The binder covers a largely helical surface of the dephospho-CoA kinase domain-containing protein of placental mammals. This surface mixes hydrophobic side chains with polar and charged ones, many of them basic, and takes in several neighboring loops. The binder is a 67-residue miniprotein with three helices.

Target sequence: MFLVGLTGGIASGKSSVIQVFQQLGCAVIDVDVIARHIVQPGCPAHRRIVEAFGTEVLLENGDINRKVLGDLIFNQPDRRQLLNSITHPEIRKEMMKETFKYFLRGYRYVILDIPLLFETKKLLKYMKHTVVVYCDRDTQLARLMKRNNLNREDAEARINSQLPLKDKARMANHVLDNSGEWSLTRRQVILLHAKLERSMEYLPLRLGFLTGLAGIASLLYLLTRYLLPSPQLGNPGSKP

Starting binder sequence: MKYEDLSESDKRIVRNYRAIGRKARRKGYPISPEAVDAQAFDFIKDPLEGFFEYLLFVYLFLDDDDD

This is the structural model for those sequences.
């Protein structure tokens, strides 16, 4: 199984593209959903947050009061570090669990929806393929102004705070153009999915895993045969 | 760590965090510019752990449907 990093620009239509991948049966890991999940009531992180910060950080229904918790920790580095020590292990565990679940289910690739993928470049090394949901600047600007009810100046300022979507498209392995009709975008997703499903790049990890399991089984067999005492039920006189 | 000494890629990370911090302040959260920059620097130093901090930052301050 290999990882496919998917990103876009502000207002590029990334969520609609992800829905098409999901309709095609592709595995998608939304890391924002994971972060929200691990702080829900009944999860270990929720209990440890209450132990560390008190019930004052809860809503009446028991959910985290994000405003109260945010105000407590954001300007205080020691409290931020405590929250990170509680939450980061749970996020890692949940991400590994979701990834391993899809691996065992036979998925050849998994899409990771990763904000800031190209802005950092430090996460790119983990991605076998990168995908950008692209639209031209005029389309991006118009969609953002309408979606967020922004004037042109404010919308341009938000777009300009990010790496230009054109530059992300140049760096990506694959580009899904969402500037035009939805049917054309949907067709590009179907073609990309078919290309990724035909790729043999899933084999090294899967063969490595099977080889590792075979190695462990062989070691356990040798330990039980040669290093542990044999049961003497009806067979005395085991050789040296 | 100083903004001026960063690579252009790392400067973009800081600018993205600063944009999020400005949006949060407009919503009434008293988030200091220094605390925003500290989060961005954590991302630069350790991208995997810093990415988890980013997810929590978004969860706490930007996950509201207030638009």
């Amino acid at each position: 199984m290999f990882l496919v990093g998917l990103t876009g620009g502000i207002a590029s239509g990334k969520s609609s593209v992800i829905q098409v991948f999901q309709q095609l049966g592709c595995a998608v890991i939304d890391v924002d959903v994971i972060a929200r999940h691990i702080v829900q009531p009944g999860c270990p992180a929720h209990r440890r947050i209450v132990e560390a910060f008190g019930t004052e950080v809860l809503l009446e229904n028991g959910d985290i009061n994000r405003k109260v918790l945010g105000d407590l920790i954001f300007n205080q580095p020691d409290r931020r570090q405590l929250l990170n020590s509680i939450t980061h292990p749970e996020i890692r565990k949940e991400m590994m669990k979701e990834t391993f679940k899809y691996f065992l289910r036979g998925y050849r690739y998994v899409i990771l929806d990763i904000p800031l993928l190209f802005e950092t470049k430090k996460l790119l090394k983990y991605m076998k393929h990168t995908v950008v949901v692209y639209c031209d600047r005029d389309t991006q600007l118009a969609r953002l102004m309408k979606r967020n009810n922004l004037n042109r100046e404010d919308a341009e300022a938000r777009i300009n705070s990010q790496l230009p979507l054109k530059d992300k498209a140049r760096m990506a392995n694959h580009v899904l153009d969402n500037s035009g009709e939805w049917s054309l975008t949907r067709r590009q997703v179907i073609l990309l999915h078919a290309k990724l499903e035909r790729s043999m790049e899933y084999l090294p990890l899967r063969l490595g895993f099977l080889t590792g399991l075979a190695g462990i089984a062989s070691l356990l067999y040798l330990l039980t045969r040669y290093l542990l005492p044999s049961p003497q039920l009806g067979n005395p006189g085991s050789k040296p | 760590m100083k903004y001026e000494d960063l690579s252009e890629s790392d400067k973009r990370i800081v600018r993205n965090y600063r944009a999020i911090g400005r949006k949060a302040r407009r919503k009434g959260y008293p988030i200091s510019p220094e605390a925003v920059d500290a989060q961005a620097f954590d991302f630069i130093k350790d991208p995997l752990e810093g990415f988890f901090e980013y997810l929590l930052f978004v969860y706490l301050f930007l996950d509201d449907d207030d638009d």

All structures and binding outcomes here are a model's predictions, not measurements. Each trial changes the baseline, the best binder so far, and is compared with it.

## Trial 1: Positions 49 and 52

E49N+F52A alters the binder's third helix. Glu49 hydrogen-bonds to target His88 and forms a salt bridge with Arg92, while Phe52 lies against target His88, Ile91, Arg92 and Met95.

The pair is predicted to impair binding severely, and the variant cannot be placed reliably. Losing both a charge and a large hydrophobic group probably undermines this patch, though their effects cannot be separated.

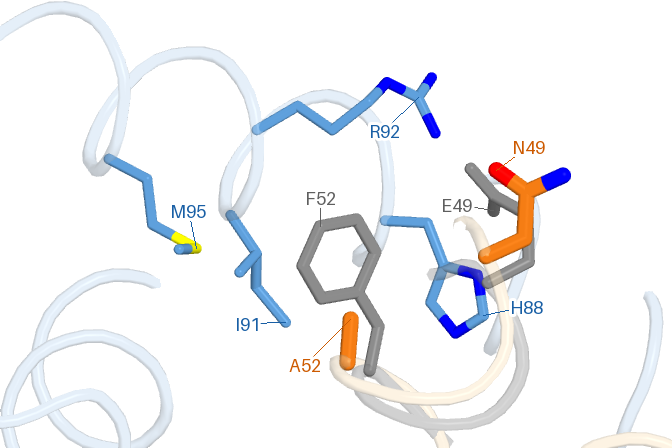
E49N+F52A laid onto the baseline pose, with old side chains gray, new ones orange, and target His88, Ile91, Arg92 and Met95 blue. Here and below, any dashes link polar atoms that lie close in one sampled model; the text counts only contacts that most of the models share.

## Trial 2: Three tyrosines and a glutamine

In A35Y+F43Y+E49Q+F51Y, Glu49 changes again. Binder Ala35 grazes target Phe74 and Asn75, Phe43 touches target Thr120, and Phe51 sits among target Val31, Ile114, Pro115 and Leu123.

By the model, this variant is far less likely to bind. No dependable structure emerges, but a hydroxyl in the nonpolar surroundings of position 51 and the missing charge at 49 are both plausible costs.

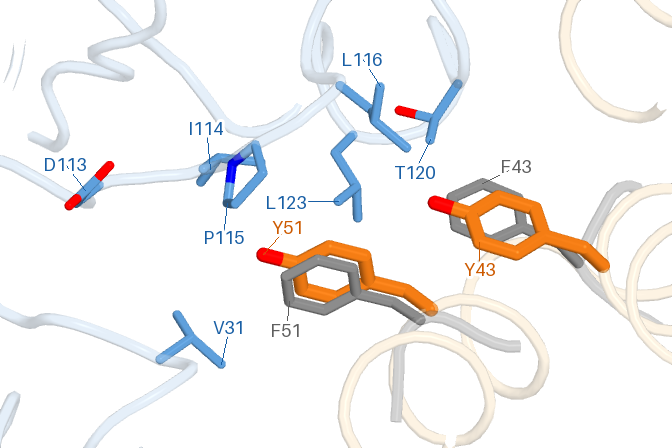
F51Y and F43Y with target Val31, Ile114, Pro115, Thr120 and Leu123.

## Trial 3: Positions 12 and 30

R12A+P30L replaces a first-helix arginine resting on target Leu163 and a loop proline whose backbone hydrogen-bonds to target Asn75.

The changes are predicted to improve binding and enter the baseline. Ala12 still touches Leu163, while Leu30 keeps the Asn75 bond and adds packing and a backbone hydrogen bond with target Asp71. Binder Arg15 also gains a bond to the backbone of target Ser161. Leucine, unlike proline, has a backbone amide hydrogen to donate, which may contribute.

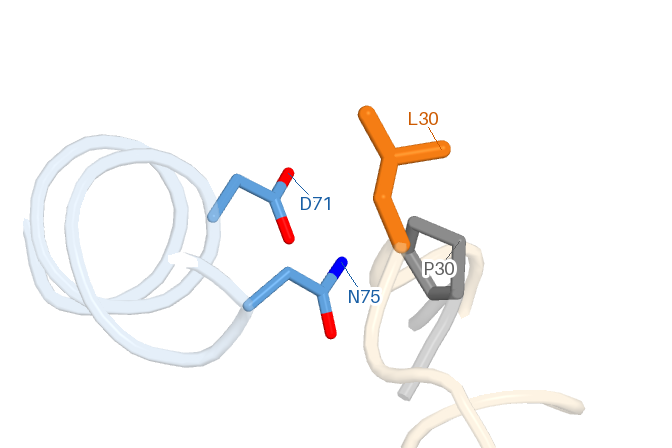
P30L beside target Asp71 and Asn75.

## Trial 4: Positions 16 and 62

N16S+L62D changes binder Asn16, which contacts target Leu116, and Leu62, which only brushes target Arg66.

Predicted binding is essentially unchanged, so the baseline stays. Ser16 retains a faint contact with Leu116, and Asp62 hardly engages Arg66. The binder's acidic tail trades a salt bridge to target Arg66 for one to Arg158, perhaps an even exchange.

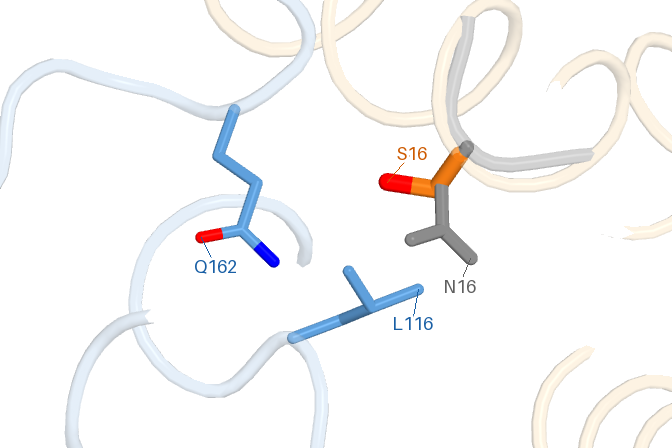
N16S near target Leu116 and Gln162.

## Trial 5: Changes across three helices

S9D+A35Y+F52Q+V58N involves two marginal contacts, Ser9 near target Glu119, Lys121 and Leu163, and Val58 near target Asp32. Binder Ala35 now rests on target Phe74 and Asn75, and Phe52 on His88, Ile91 and Arg92.

The set is computed to be unfavorable, even though Asp9 pairs with target Lys121, Tyr35 reaches Arg80 and Asn58 hydrogen-bonds to Asp32. Gln52 loses touch with Arg92, and the binder's first helix gives up its Ser161 bond. A polar residue at 52 may cost more than the additions return.

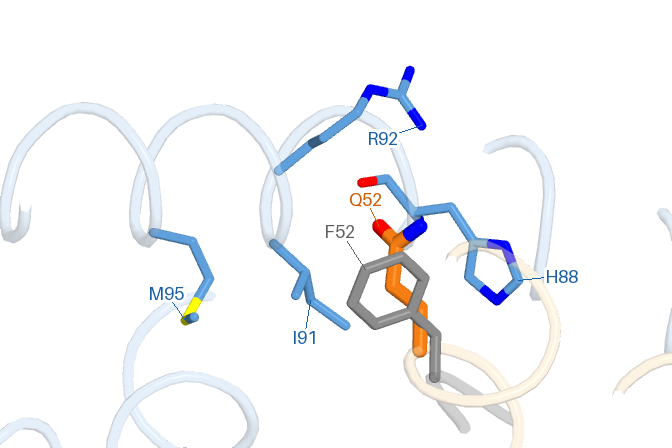
F52Q with target His88, Ile91, Arg92 and Met95.

## Trial 6: Position 52 alone

F52L exchanges the ring lying on target His88, Ile91 and Arg92 for a smaller aliphatic group.

This change is predicted to strengthen binding and is kept. Leu52 touches the same residues, so the contacts alone do not explain the gain. Leucine may fit more comfortably than phenylalanine while supplying hydrophobic bulk that alanine and glutamine lack.

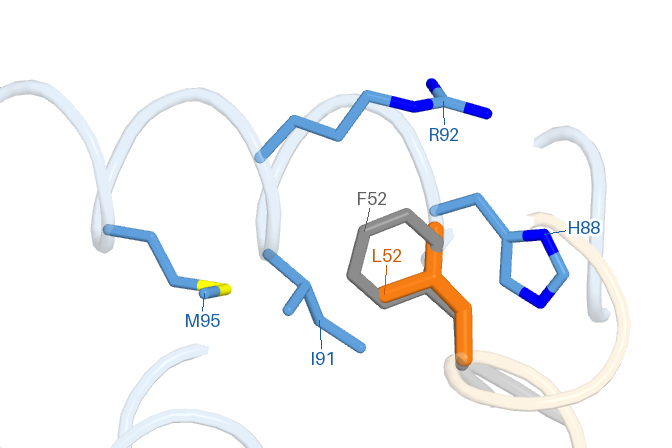
F52L with target His88, Ile91, Arg92 and Met95.

## Trial 7: A loop and the third helix

Y29D+L55Y+F57V+Y59L alters the binder's contacts with target Lys67 (from Tyr29), Val31 (from Leu55) and Phe74 (from Phe57). Binder Tyr59 lies across target Arg36, Val39 and Arg66, its backbone bonded to the last.

Binding is predicted to weaken sharply, and no reliable complex results. Shrinking three aromatic residues may strip away packing, while tyrosine at 55 may crowd the target.

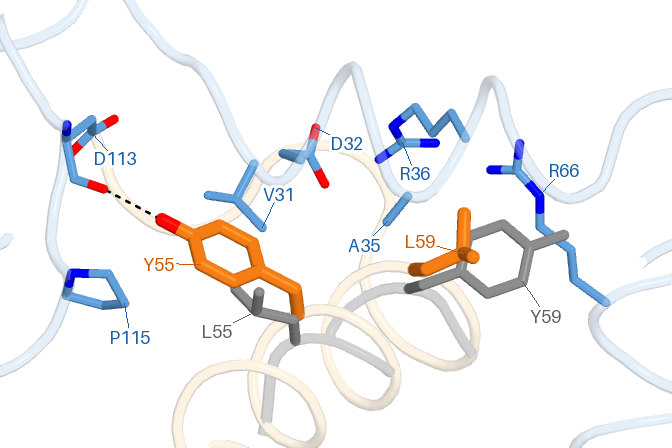
L55Y and Y59L with target Val31, Asp32, Ala35, Arg36 and Arg66.

## Trial 8: Positions 9 and 13

S9E+I13N changes two first-helix residues that both lean on target Glu119.

The model rates the variant less likely to bind. Glu9 shifts to target Leu163, Asn13 stays on Glu119, and binder Asn16 loses target Leu116. An acid near Glu119 and reduced hydrophobicity at 13 could each unsettle this helix.

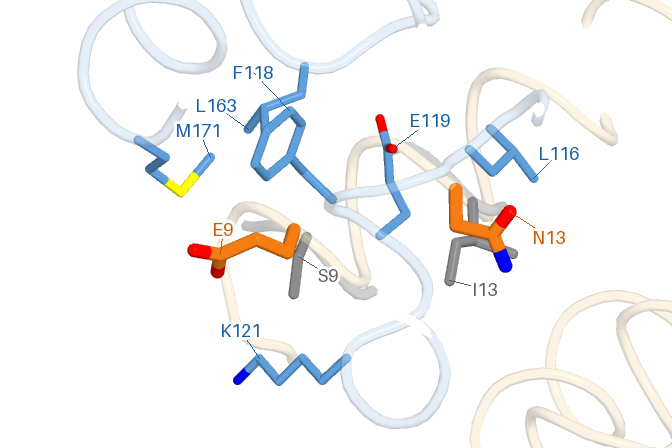
S9E+I13N near target Leu116, Glu119, Lys121 and Leu163.

## Trial 9: Larger side chains

E8W+A12L+L30Y+D64W enlarges four binder residues. Glu8 and Ala12 adjoin target Leu163, Leu30 rests on target Asp71 with backbone bonds to it and Asn75, and Asp64 pairs with target Arg36.

The combination is computed to be strongly unfavorable. Trp8 and Leu12 contact Leu163, Tyr30 keeps the backbone bonds but leans on Asn75, and Trp64 replaces the salt bridge with packing. These modest differences do not account for so large a drop.

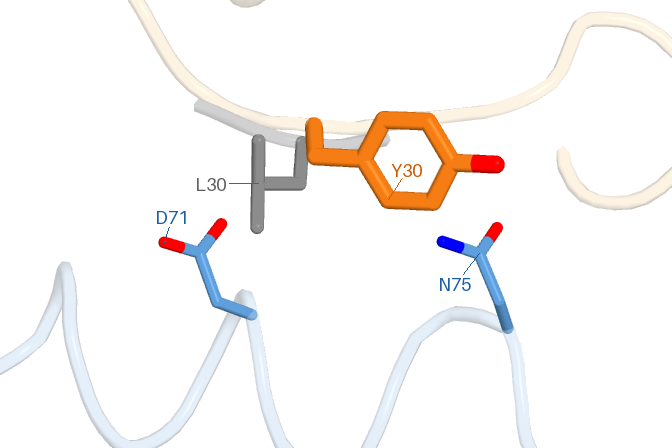
L30Y beside target Asp71 and Asn75.

## Trial 10: Positions 61 and 64

F61Y+D64P modifies Phe61, which covers target Gly70 and Phe74, and again removes the acid paired with target Arg36.

Binding is predicted to improve, and both changes carry forward. Tyr61 hydrogen-bonds to the backbone of Gly70, and Pro64 rests on Arg36. Binder Gln39 gains contact with target Arg80 and Leu62 a backbone bond to target Arg66, while the bonds to target Asn75 disappear. The added hydroxyl, a stiffer tail or both may be responsible.

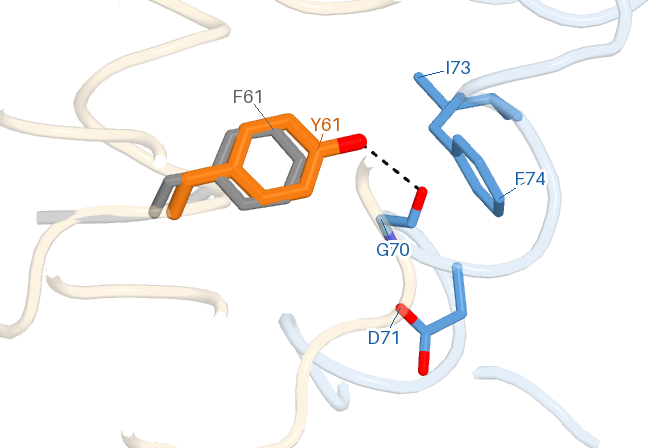
F61Y with target Gly70, Asp71, Ile73 and Phe74.

## Trial 11: Position 38 alone

A38E puts an acid on the binder's second helix, where alanine makes no lasting contact.

The computed effect is neutral, and the change is not kept. Glu38 forms a salt bridge with target Arg80 as binder Glu53 loses its own, suggesting that one acid simply substitutes for the other.

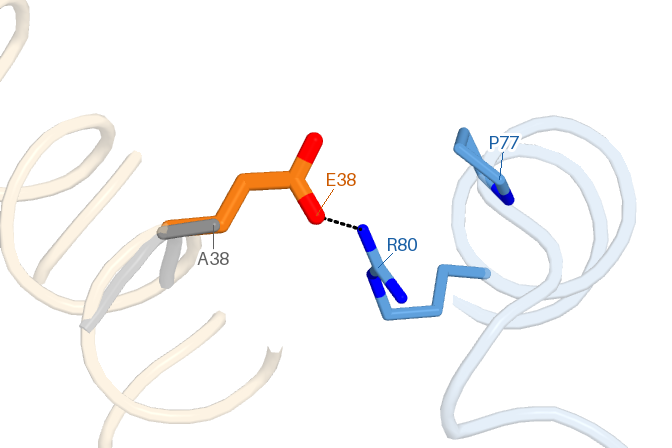
A38E near target Pro77 and Arg80.

## Trial 12: The second and third helices

In A35M+L48D+E53S+Y59F, the outgoing Ala35 touches target Phe74, and Leu48 skims Lys122, Leu123 and Tyr126. Binder Glu53 engages target Arg80, Asn84 and His88, and Tyr59 spans Arg36, Val39 and Arg66.

The variant is about as likely to bind, by the model, and the baseline stands. Met35 keeps Phe74, Asp48 remains peripheral, Ser53 hydrogen-bonds to Asn84 and His88, and Phe59 adds target Ile64. The salt bridge at 53 and the hydroxyl at 59 appear dispensable, although opposing effects could cancel.

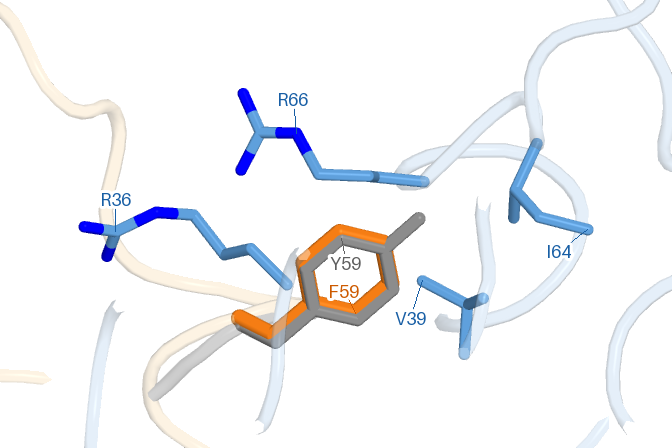
Y59F among target Arg36, Val39, Ile64 and Arg66.

## Trial 13: Four dispersed positions

I13Y+S32F+E49L+D67Y replaces Ile13, on target Glu119, and Ser32, at the edge of target Phe74. It also removes the binder's salt bridges from Glu49 to target Arg92 and from Asp67 to target Arg147.

A large loss of binding is predicted, with no trustworthy placement. Every variant lacking Glu49 behaves this way, which suggests that its charge matters, although each carries other changes.

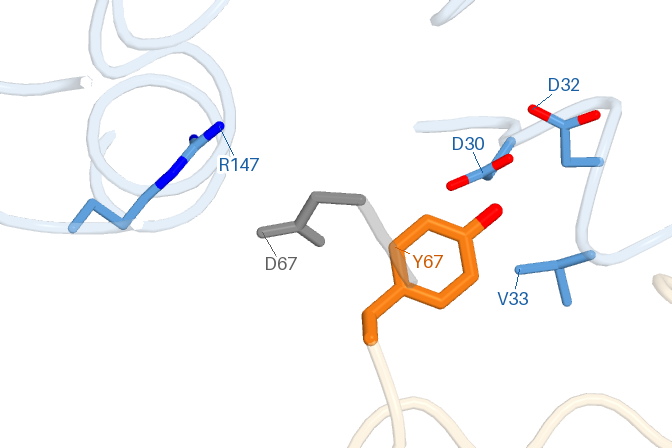
D67Y laid onto the baseline pose, with target Asp30, Asp32, Val33 and Arg147.

## Trial 14: Redistributing charge

A19R+A38E+E53S+L56E replaces two alanines without stable contacts, the glutamate that engages target Arg80, Asn84 and His88, and a leucine lying on target Thr87 and Ile91.

The set is computed to be favorable and becomes the baseline. Glu38 takes over Arg80, Ser53 bonds to Asn84 and His88, and Glu56 touches target Leu83 while hydrogen-bonding to Thr87. Arg19 sits near the like charge of target Arg158, an unlikely source of benefit. Glu38 and Ser53 may complement each other by avoiding competition for Arg80, but no single change can be credited.

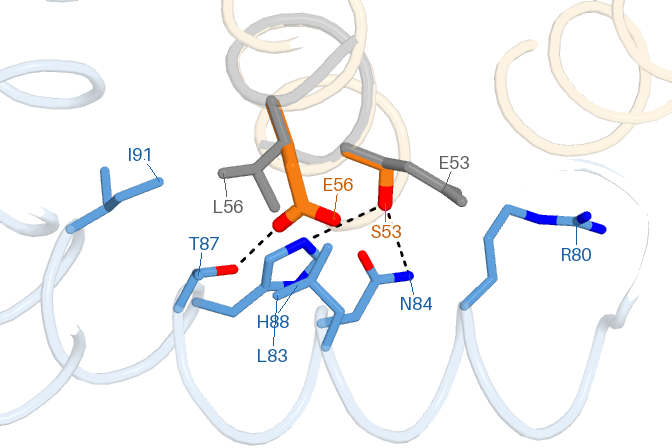
L56E and E53S with target Arg80, Leu83, Asn84, Thr87 and His88.

## Trial 15: Positions 43 and 65

F43H+D65L changes Phe43, which lies against target Leu116 and Thr120, and a tail aspartate with no regular partner.

The prediction scarcely moves, and neither change is adopted. His43 hydrogen-bonds to Thr120, possibly offsetting the lost packing, and Leu65 remains unengaged.

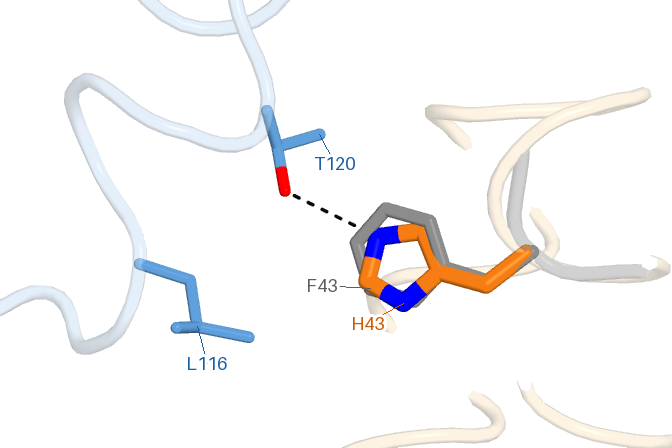
F43H beside target Leu116 and Thr120.

## The resulting design

The best design is that of trial 14, which carries R12A+A19R+P30L+A38E+F52L+E53S+L56E+F61Y+D64P and is predicted to bind far better than the starting binder.

Final binder sequence: MKYEDLSESDKAIVRNYRRIGRKARRKGYLISPEAVDEQAFDFIKDPLEGFLSYLEFVYLYLDPDDD

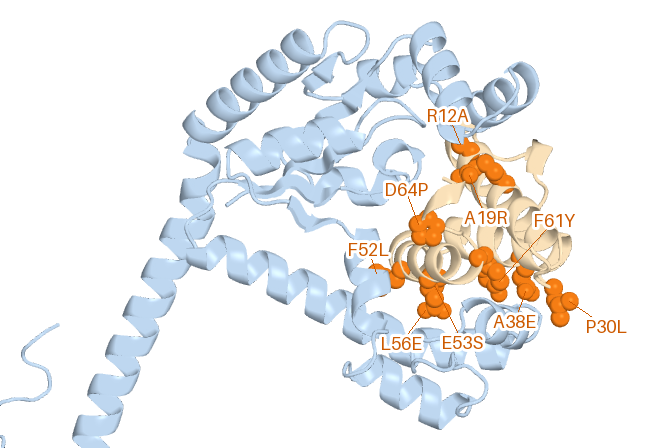
The final complex, with the target pale blue, the binder pale orange and side chains that differ from the start as orange spheres.

The predictions favor an interface carried by the binder's third helix. Its nonpolar contacts are phenylalanine at 51 against target Val31, Ile114, Pro115 and Leu123, leucine at 52 against Ile91, leucines at 55 and 60, and an aromatic ring at 59 across target Arg36 and Arg66. Among these preferences, only Leu52 is isolated by a single change.

Around them, the favored polar groups are glutamate at 49 for target His88 and Arg92, an acid for target Arg80, and hydrogen-bonding side chains at 53, 56 and 61. Binder Ile13 and Leu30 extend the interface to target Glu119 and Asp71. Judging from combined changes, the predictions argue against removing the charge at 49, placing tiny or polar residues at 52, stripping several aromatic contacts at once, and enlarging many peripheral side chains together.